Biochemist: The target is a Bacteroidales HicB family antitoxin, from a type II toxin-antitoxin system: MDRASKNVHFEGKWEGANKQVEVKLSLIIFEDSGSQVVYCPALDVYGYGVTEKEALDSFKVCLGEFLKYTLNKGTLHSEMAKMGWTIRKKKFTPPLFSKLLKINEDFSDIFNNHNFKKIDQNINIPILA

The starting antibody Fv, numbered sequentially along each chain: VH: EVQLQQSGAELVKPGASVKLSCTASGFITHIYYIHWVKQRPEQGLEWIGRILMGLKLARYDPKFQGKATITADTSSNSAYLQVSSLTSEDTAVYYCARSLSPGSPFDYWGQGTSVTVSS VL: DIQMTQTTSSLSASLGDRVTISCRASQDISSSDNWYQQKPDGTVKLLIYYTKHLQSGVPSRFSGSGSGTDYSLTISNLEQEDVATYFCQQSDYRPATFGGGTKLEIK

Predicted starting complex, target first:
Amino acid sequence: MDRASKNVHFEGKWEGANKQVEVKLSLIIFEDSGSQVVYCPALDVYGYGVTEKEALDSFKVCLGEFLKYTLNKGTLHSEMAKMGWTIRKKKFTPPLFSKLLKINEDFSDIFNNHNFKKIDQNINIPILA
Amino acid sequence: EVQLQQSGAELVKPGASVKLSCTASGFITHIYYIHWVKQRPEQGLEWIGRILMGLKLARYDPKFQGKATITADTSSNSAYLQVSSLTSEDTAVYYCARSLSPGSPFDYWGQGTSVTVSS
Amino acid sequence: DIQMTQTTSSLSASLGDRVTISCRASQDISSSDNWYQQKPDGTVKLLIYYTKHLQSGVPSRFSGSGSGTDYSLTISNLEQEDVATYFCQQSDYRPATFGGGTKLEIK
């Protein structure tokens, strides 16, 4: 099992958010054009680098940017809903892998055309009251 | 500040190809999509396709498949649109625009590049 | 593909008027309606995203509304700088599609 550093937690402070939900999400890791790529299909966020660690670090930065941008725009929940999340009150249910294959063409292309490994990561998602 | 700077106007002959550029600044380019949009004179906006800058994954409207090629160069923070086998139907202004995800609004646009195909 | 229809192709109004531009989607777009302004010089800017959210730097006289298949952009207190063509766009699923545009002129 290729999950040696599975307890890596993404860190960040979110302006305007008083609460967070921790969700376990799948990341896929693959090589593309000489770079390592870390991709979260549930949030459609990428990172890349020369090594897996660099790609994961890049992913953490990009995840932070995505969450900050969408929180500041007030669009986080609508973006997540478009990505297949079910959001009910304070319960955030990520899309199943099988649903992602149907609705996310970029993920489907990666899934079908690349060798990849999958890891699970705990991700903190801010909640607006 | 977020900017998308497009290359200058083009006057080209039928049958040739043209390659337009869109250079990004003021944001983390590899997490954004760059879209290309065509506007013929006195017409509406037509989506040509998009590229995810970091993965260089391009997707096209089927009617531009084979006509348009979208590429990216992360070292120069630039996306490119090549339009081949030019005809008078390709005379248009071509815009680049960004979005955070495939379903997000195009929050910033380039200034547009005018392409004129004349015999 | 989801078709976006703006049945009014041009519209003429007076300074200070309240103007509403309509847009209809061929199917439910889950409030993923966006509005763009194209000035006569060709400059394009995002005005409204996800039906009702105002883009940074856009005057508050612009507003959006709608749900399901029916959406609209409203300009209150029309000003000379509002002379432009306005496009709706759905961004729910790919490909993103635009309405045909509504050209706004001032009498």

Structural biologist: None of these binders has been made or tested; structures and binding effects alike are predictions.

Biochemist: The first variant combines VH Ile31Val, VH Leu100Asp and VL Asp92Ser. On the target, the isoleucine contacts Cys62, the leucine Phe66 and Tyr69, and the aspartate grazes Lys82. Is it worth pursuing?

Structural biologist: No, predicted binding is worse, with no reliable pose. Burying a charge against aromatic rings may be costly. The starting design remains the reference.

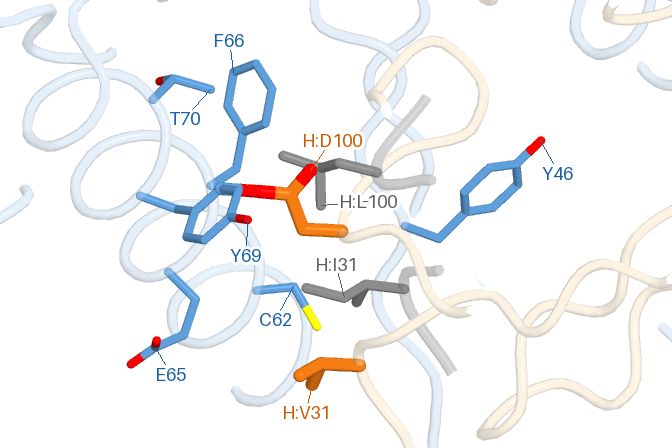
VH Ile31Val and Leu100Asp near target Cys62, Phe66 and Tyr69, with old side chains gray, new ones orange and target residues blue. Here and below, any dashes link polar atoms that lie close in one sampled model; a bond that most other predictions lack is treated as absent in the text.

Biochemist: Next are VH Leu55Ile and Leu57Arg in CDR-H2. The first leucine rests on target Phe30, Val37 and Tyr46, the second on Asp106. Does the hold change?

Structural biologist: Yes, it is predicted to improve, making this the reference. The isoleucine keeps target Val37 and Tyr46, while the arginine forms salt bridges with Asp32 and Asp109. A positive charge plausibly suits that acidic patch, though either mutation could be responsible.

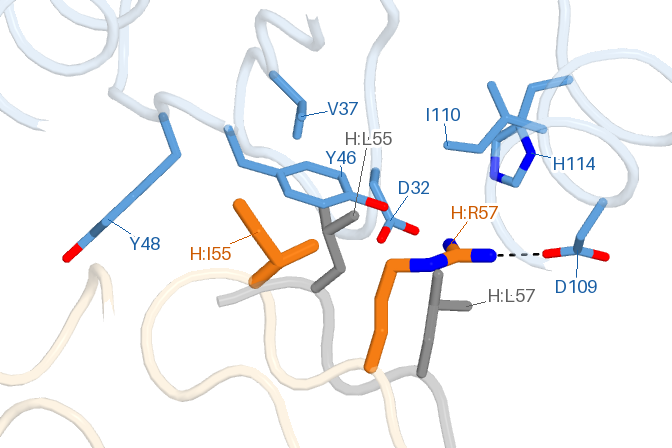
VH Leu55Ile and Leu57Arg near target Asp32, Val37, Tyr46 and Asp109.

Biochemist: VH Ser104 hydrogen-bonds to target Glu79, and VL Arg94 brushes target Glu105. Do VH Ser104Arg and VL Arg94Asn enhance binding?

Structural biologist: No, computed binding is greatly diminished, and the pose is uncertain. Arginine may be too bulky for the serine's place.

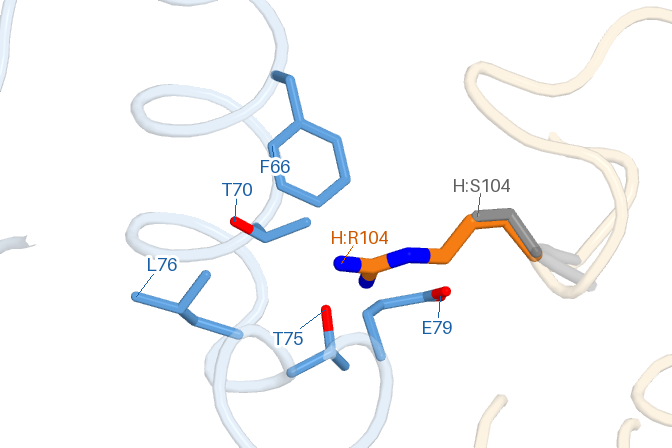
VH Ser104Arg, overlaid on the reference pose, near target Phe66, Thr75 and Glu79.

Biochemist: VH Tyr32 skims target Tyr69, and VH Asp107 hydrogen-bonds to it. Up, down or flat for VH Tyr32Asp with Asp107Ser?

Structural biologist: Sharply down in the prediction, with no dependable pose. Serine may be too short for that bond, and the other mutation removes a neighboring ring.

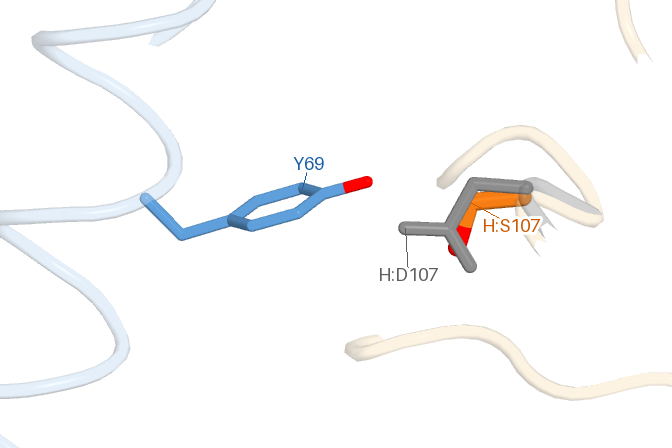
VH Asp107Ser, overlaid on the reference pose, beside target Tyr69.

Biochemist: VH Arg50 pairs with target Asp106. VL Tyr50 lies against target Thr75 and Glu79, hydrogen-bonding to Glu79 and Lys82. Are VH Arg50Phe and VL Tyr50Asn worth pursuing?

Structural biologist: No, expected binding is weaker, and no convincing pose emerges. Phenylalanine cannot make a salt bridge, and asparagine probably covers less of the target's helical surface than tyrosine.

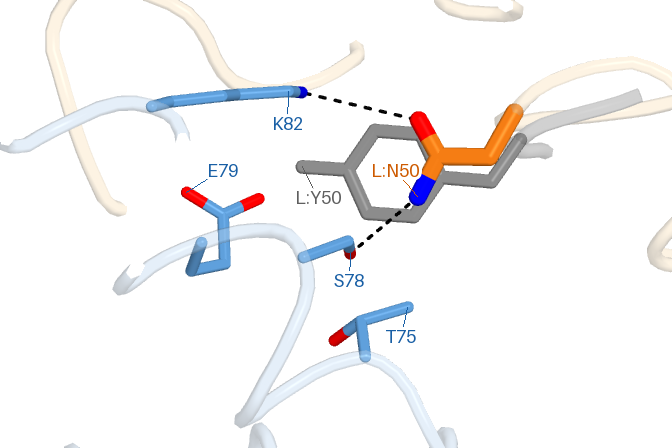
VL Tyr50Asn near target Thr75, Ser78, Glu79 and Lys82.

Biochemist: VH Arg57 bridges target Asp32 and Asp109, while VL Ala96 has no stable contact. Do VH Arg57Gln and VL Ala96Pro alter the hold?

Structural biologist: Yes, the modelled hold is far weaker, without a trustworthy pose. Glutamine gives up the charge, but proline could distort CDR-L3, so the cause is unresolved.

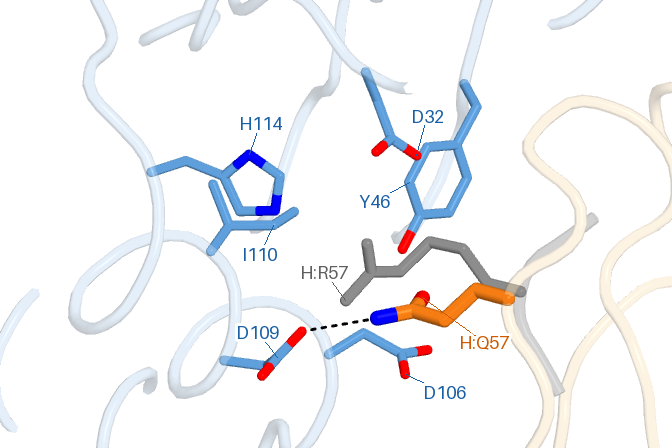
VH Arg57Gln near target Asp32 and Asp109.

Biochemist: Now VH Ser101Gln, VH Ser104Thr and VL Arg94Lys. The first serine grazes target Glu79 and Met83, the second bonds to Glu79, and the arginine brushes Glu105. Is binding enhanced?

Structural biologist: No, predicted binding is essentially unaltered, so the reference stands. Glutamine hydrogen-bonds to the target backbone at Leu43 and Asp44 and contacts Phe66. Threonine loses the Glu79 bond, and lysine finds no steady partner. Gains and losses may cancel.

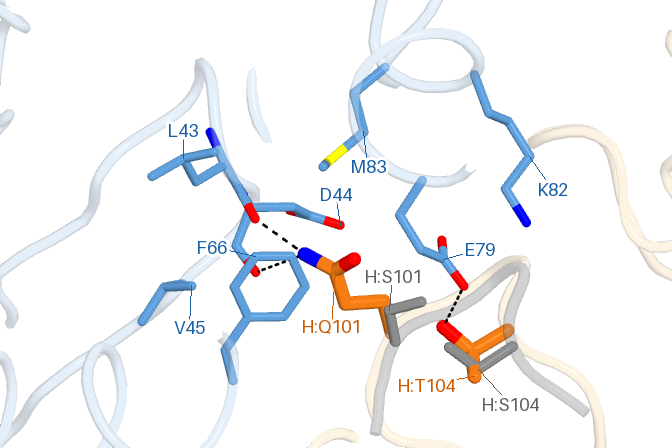
VH Ser101Gln and Ser104Thr near target Leu43, Asp44, Phe66 and Glu79.

Biochemist: VH Ile28 sits against target Glu65, VH Leu52 against Tyr46, and VH Leu100 against Phe66 and Tyr69. Up, down or flat for VH Ile28Glu, Leu52Ala and Leu100Phe?

Structural biologist: Far down, by prediction, and the pose is unreliable. Glutamate could repel target Glu65, alanine offers less packing surface, and phenylalanine may crowd the aromatic pair.

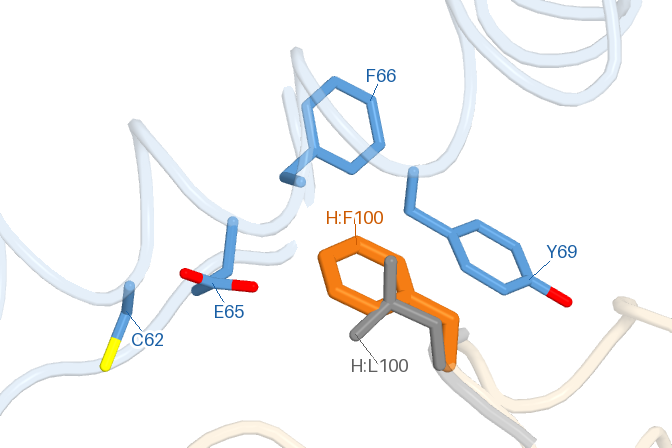
VH Leu100Phe near target Phe66 and Tyr69.

Biochemist: In CDR-H3, VH Pro102 touches target Asp44, and VH Pro105 has no lasting contact. Are VH Pro102Lys and Pro105Glu worth pursuing?

Structural biologist: Yes, predicted binding is far better, and this becomes the reference. Lysine forms salt bridges with target Asp44 and Asp106 and hydrogen-bonds to Asn104. Glutamate pairs with target Lys73 and bonds to Tyr69. Together, these matched charges apparently outweigh the glutamate's proximity to target Glu79 and the loss of bonds from VH Arg50, VH Ser104 and VL Ser91.

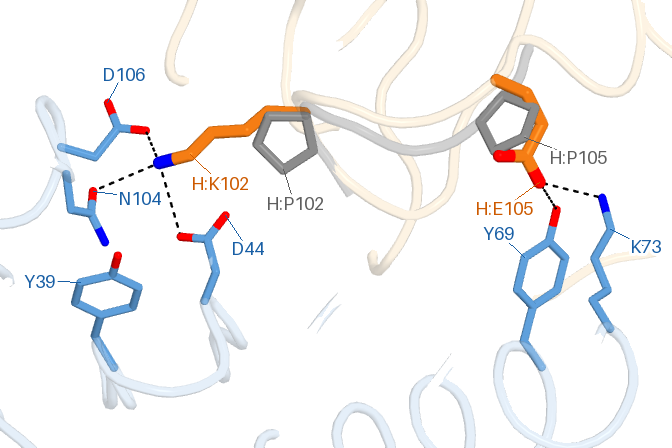
VH Pro102Lys and Pro105Glu near target Asp44, Tyr69, Lys73 and Asp106.

Biochemist: VH Arg57 still bridges target Asp32 and Asp109, and VH Leu100 contacts Phe66 and Tyr69. Do VH Arg57Ser and Leu100Val change the hold?

Structural biologist: Yes, the computed hold is better, and both enter the reference. Serine has no steady partner, so those salt bridges are dispensable here. Valine keeps both aromatic contacts, and VH Tyr32 now packs against target Glu65 and Tyr69, hydrogen-bonding to Glu65. Perhaps the smaller valine lets it settle closer.

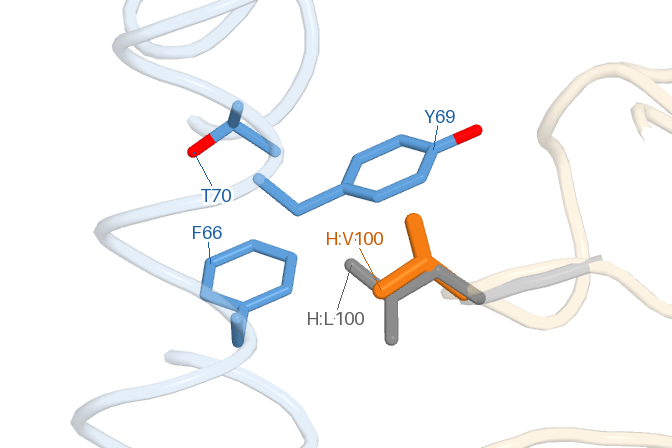
VH Leu100Val near target Phe66, Tyr69 and Thr70.

Biochemist: VH Ile31 rests on target Cys62 and Glu65, and VH Val100 on Phe66 and Tyr69. Do VH Ile31Asn and Val100Phe enhance binding?

Structural biologist: No, predicted binding is much diminished, with no credible pose. Both variants with phenylalanine here fare poorly, suggesting limited room, though polar asparagine may also spoil the packing.

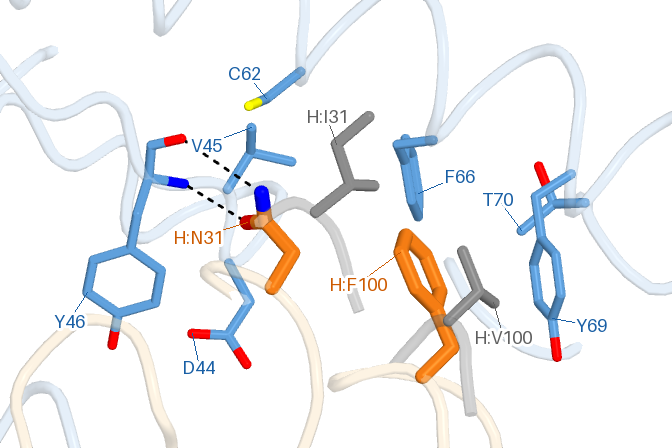
VH Ile31Asn and Val100Phe near target Cys62, Phe66 and Tyr69.

Biochemist: VH Tyr32 engages target Glu65 and Tyr69, while VH Leu52 contacts Tyr46. Up, down or flat for VH Tyr32Asn with Leu52Phe?

Structural biologist: Steeply down, as modelled. Asparagine shifts to target Tyr46, and phenylalanine contacts Tyr39, Tyr46 and Asp106. Other contacts appear, but VH Ile31 loses target Glu65, VH Ile55 loses Tyr46, and VH Glu105 loses its Tyr69 bond. The rearranged interface seems to fit less well.

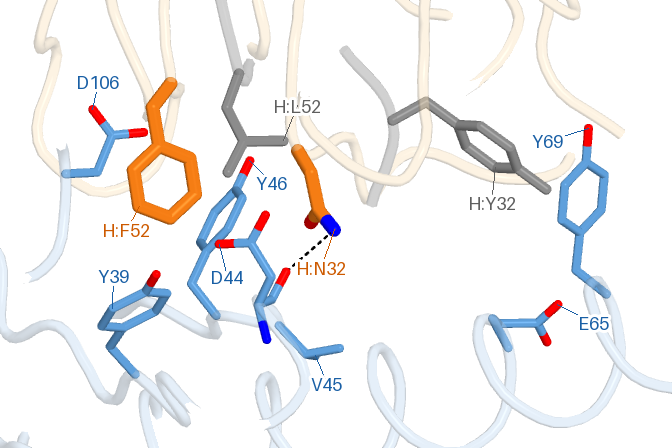
VH Leu52Phe and Tyr32Asn near target Tyr39, Tyr46, Glu65 and Tyr69.

Biochemist: VH Asp107 bonds to and packs against target Tyr69. VL Tyr50 spans target Thr75, Ser78, Glu79 and Lys82. Are VH Asp107Asn and VL Tyr50Ser worth pursuing?

Structural biologist: No, expected binding is far worse. Asparagine keeps the hydrogen bond, but serine only grazes target Thr75, and VH Tyr32 loses its contacts. The missing VL ring is a likely, though unproven, cause.

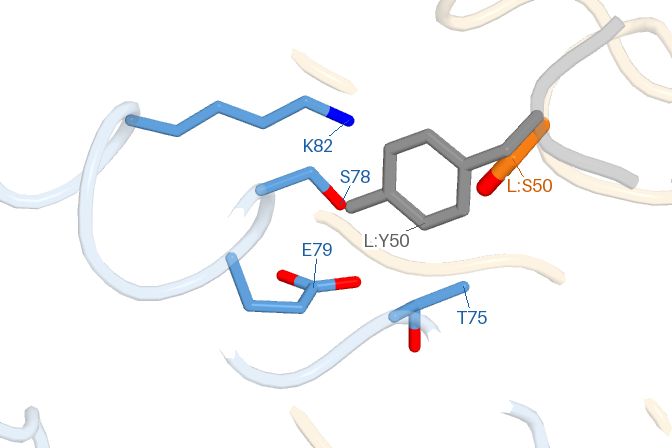
VL Tyr50Ser near target Thr75, Ser78, Glu79 and Lys82.

Biochemist: Take VH Ser57Arg, VH Gly103Leu and VL Asp92Leu. The serine lacks a steady partner, the glycine's backbone bonds to target Lys82, and the aspartate forms a salt bridge with that lysine. Does the hold change?

Structural biologist: Yes, it is predicted to strengthen, giving a new reference. Arginine pairs with target Asp109 and packs against Ile110. VH Leu103 keeps the backbone bond, while VL Leu92 retains packing on target Lys82 without the salt bridge. VL Ser91 regains its backbone bond to that lysine, and VH Ile55 reaches target Tyr48. Added nonpolar contact may help, but no mutation can be credited alone.

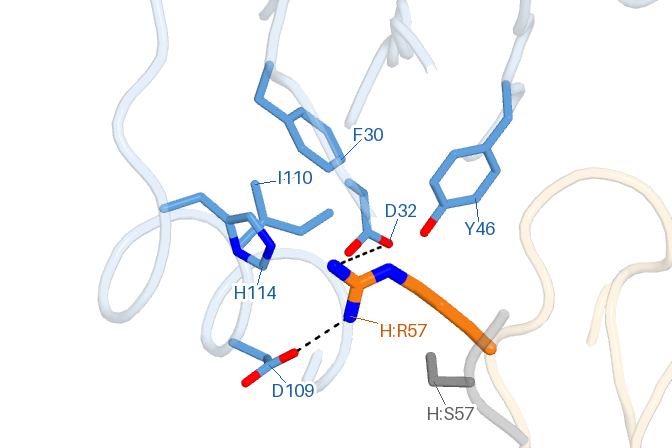
VH Ser57Arg near target Asp109 and Ile110.

Biochemist: Which design is best overall?

Structural biologist: That last variant, with a confidently modelled interface and far better predicted binding than the start: VH: EVQLQQSGAELVKPGASVKLSCTASGFITHIYYIHWVKQRPEQGLEWIGRILMGIKRARYDPKFQGKATITADTSSNSAYLQVSSLTSEDTAVYYCARSVSKLSEFDYWGQGTSVTVSS VL: DIQMTQTTSSLSASLGDRVTISCRASQDISSSDNWYQQKPDGTVKLLIYYTKHLQSGVPSRFSGSGSGTDYSLTISNLEQEDVATYFCQQSLYRPATFGGGTKLEIK

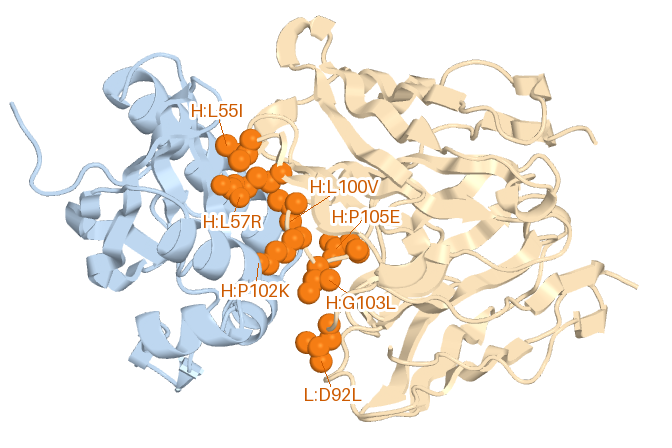
The final complex, target pale blue and binder pale orange, with side chains that differ from the start as orange spheres.

Biochemist: So what does this target want?

Structural biologist: The predictions favor aliphatic side chains on its aromatic and nonpolar patches: VH Ile31 on target Cys62, VH Leu52 and Ile55 around target Tyr46, and VH Val100 on target Phe66 and Tyr69. Tyrosines at VH 32 and VL 50 supply both packing and hydrogen bonds, and VH Asp107 bonds to target Tyr69.

They also favor matched charges: VH Lys102, Arg50 and Arg59 around target Asp44, Glu105 and Asp106, and VH Glu105 opposite target Lys73. Arginine suits VH 57 but appears optional.

They disfavor aspartate or phenylalanine at VH 100, arginine at VH 104, shrinking either tyrosine, and replacing VH Ile31 or Leu52. Every variant combines mutations, so each single-position preference remains an inference.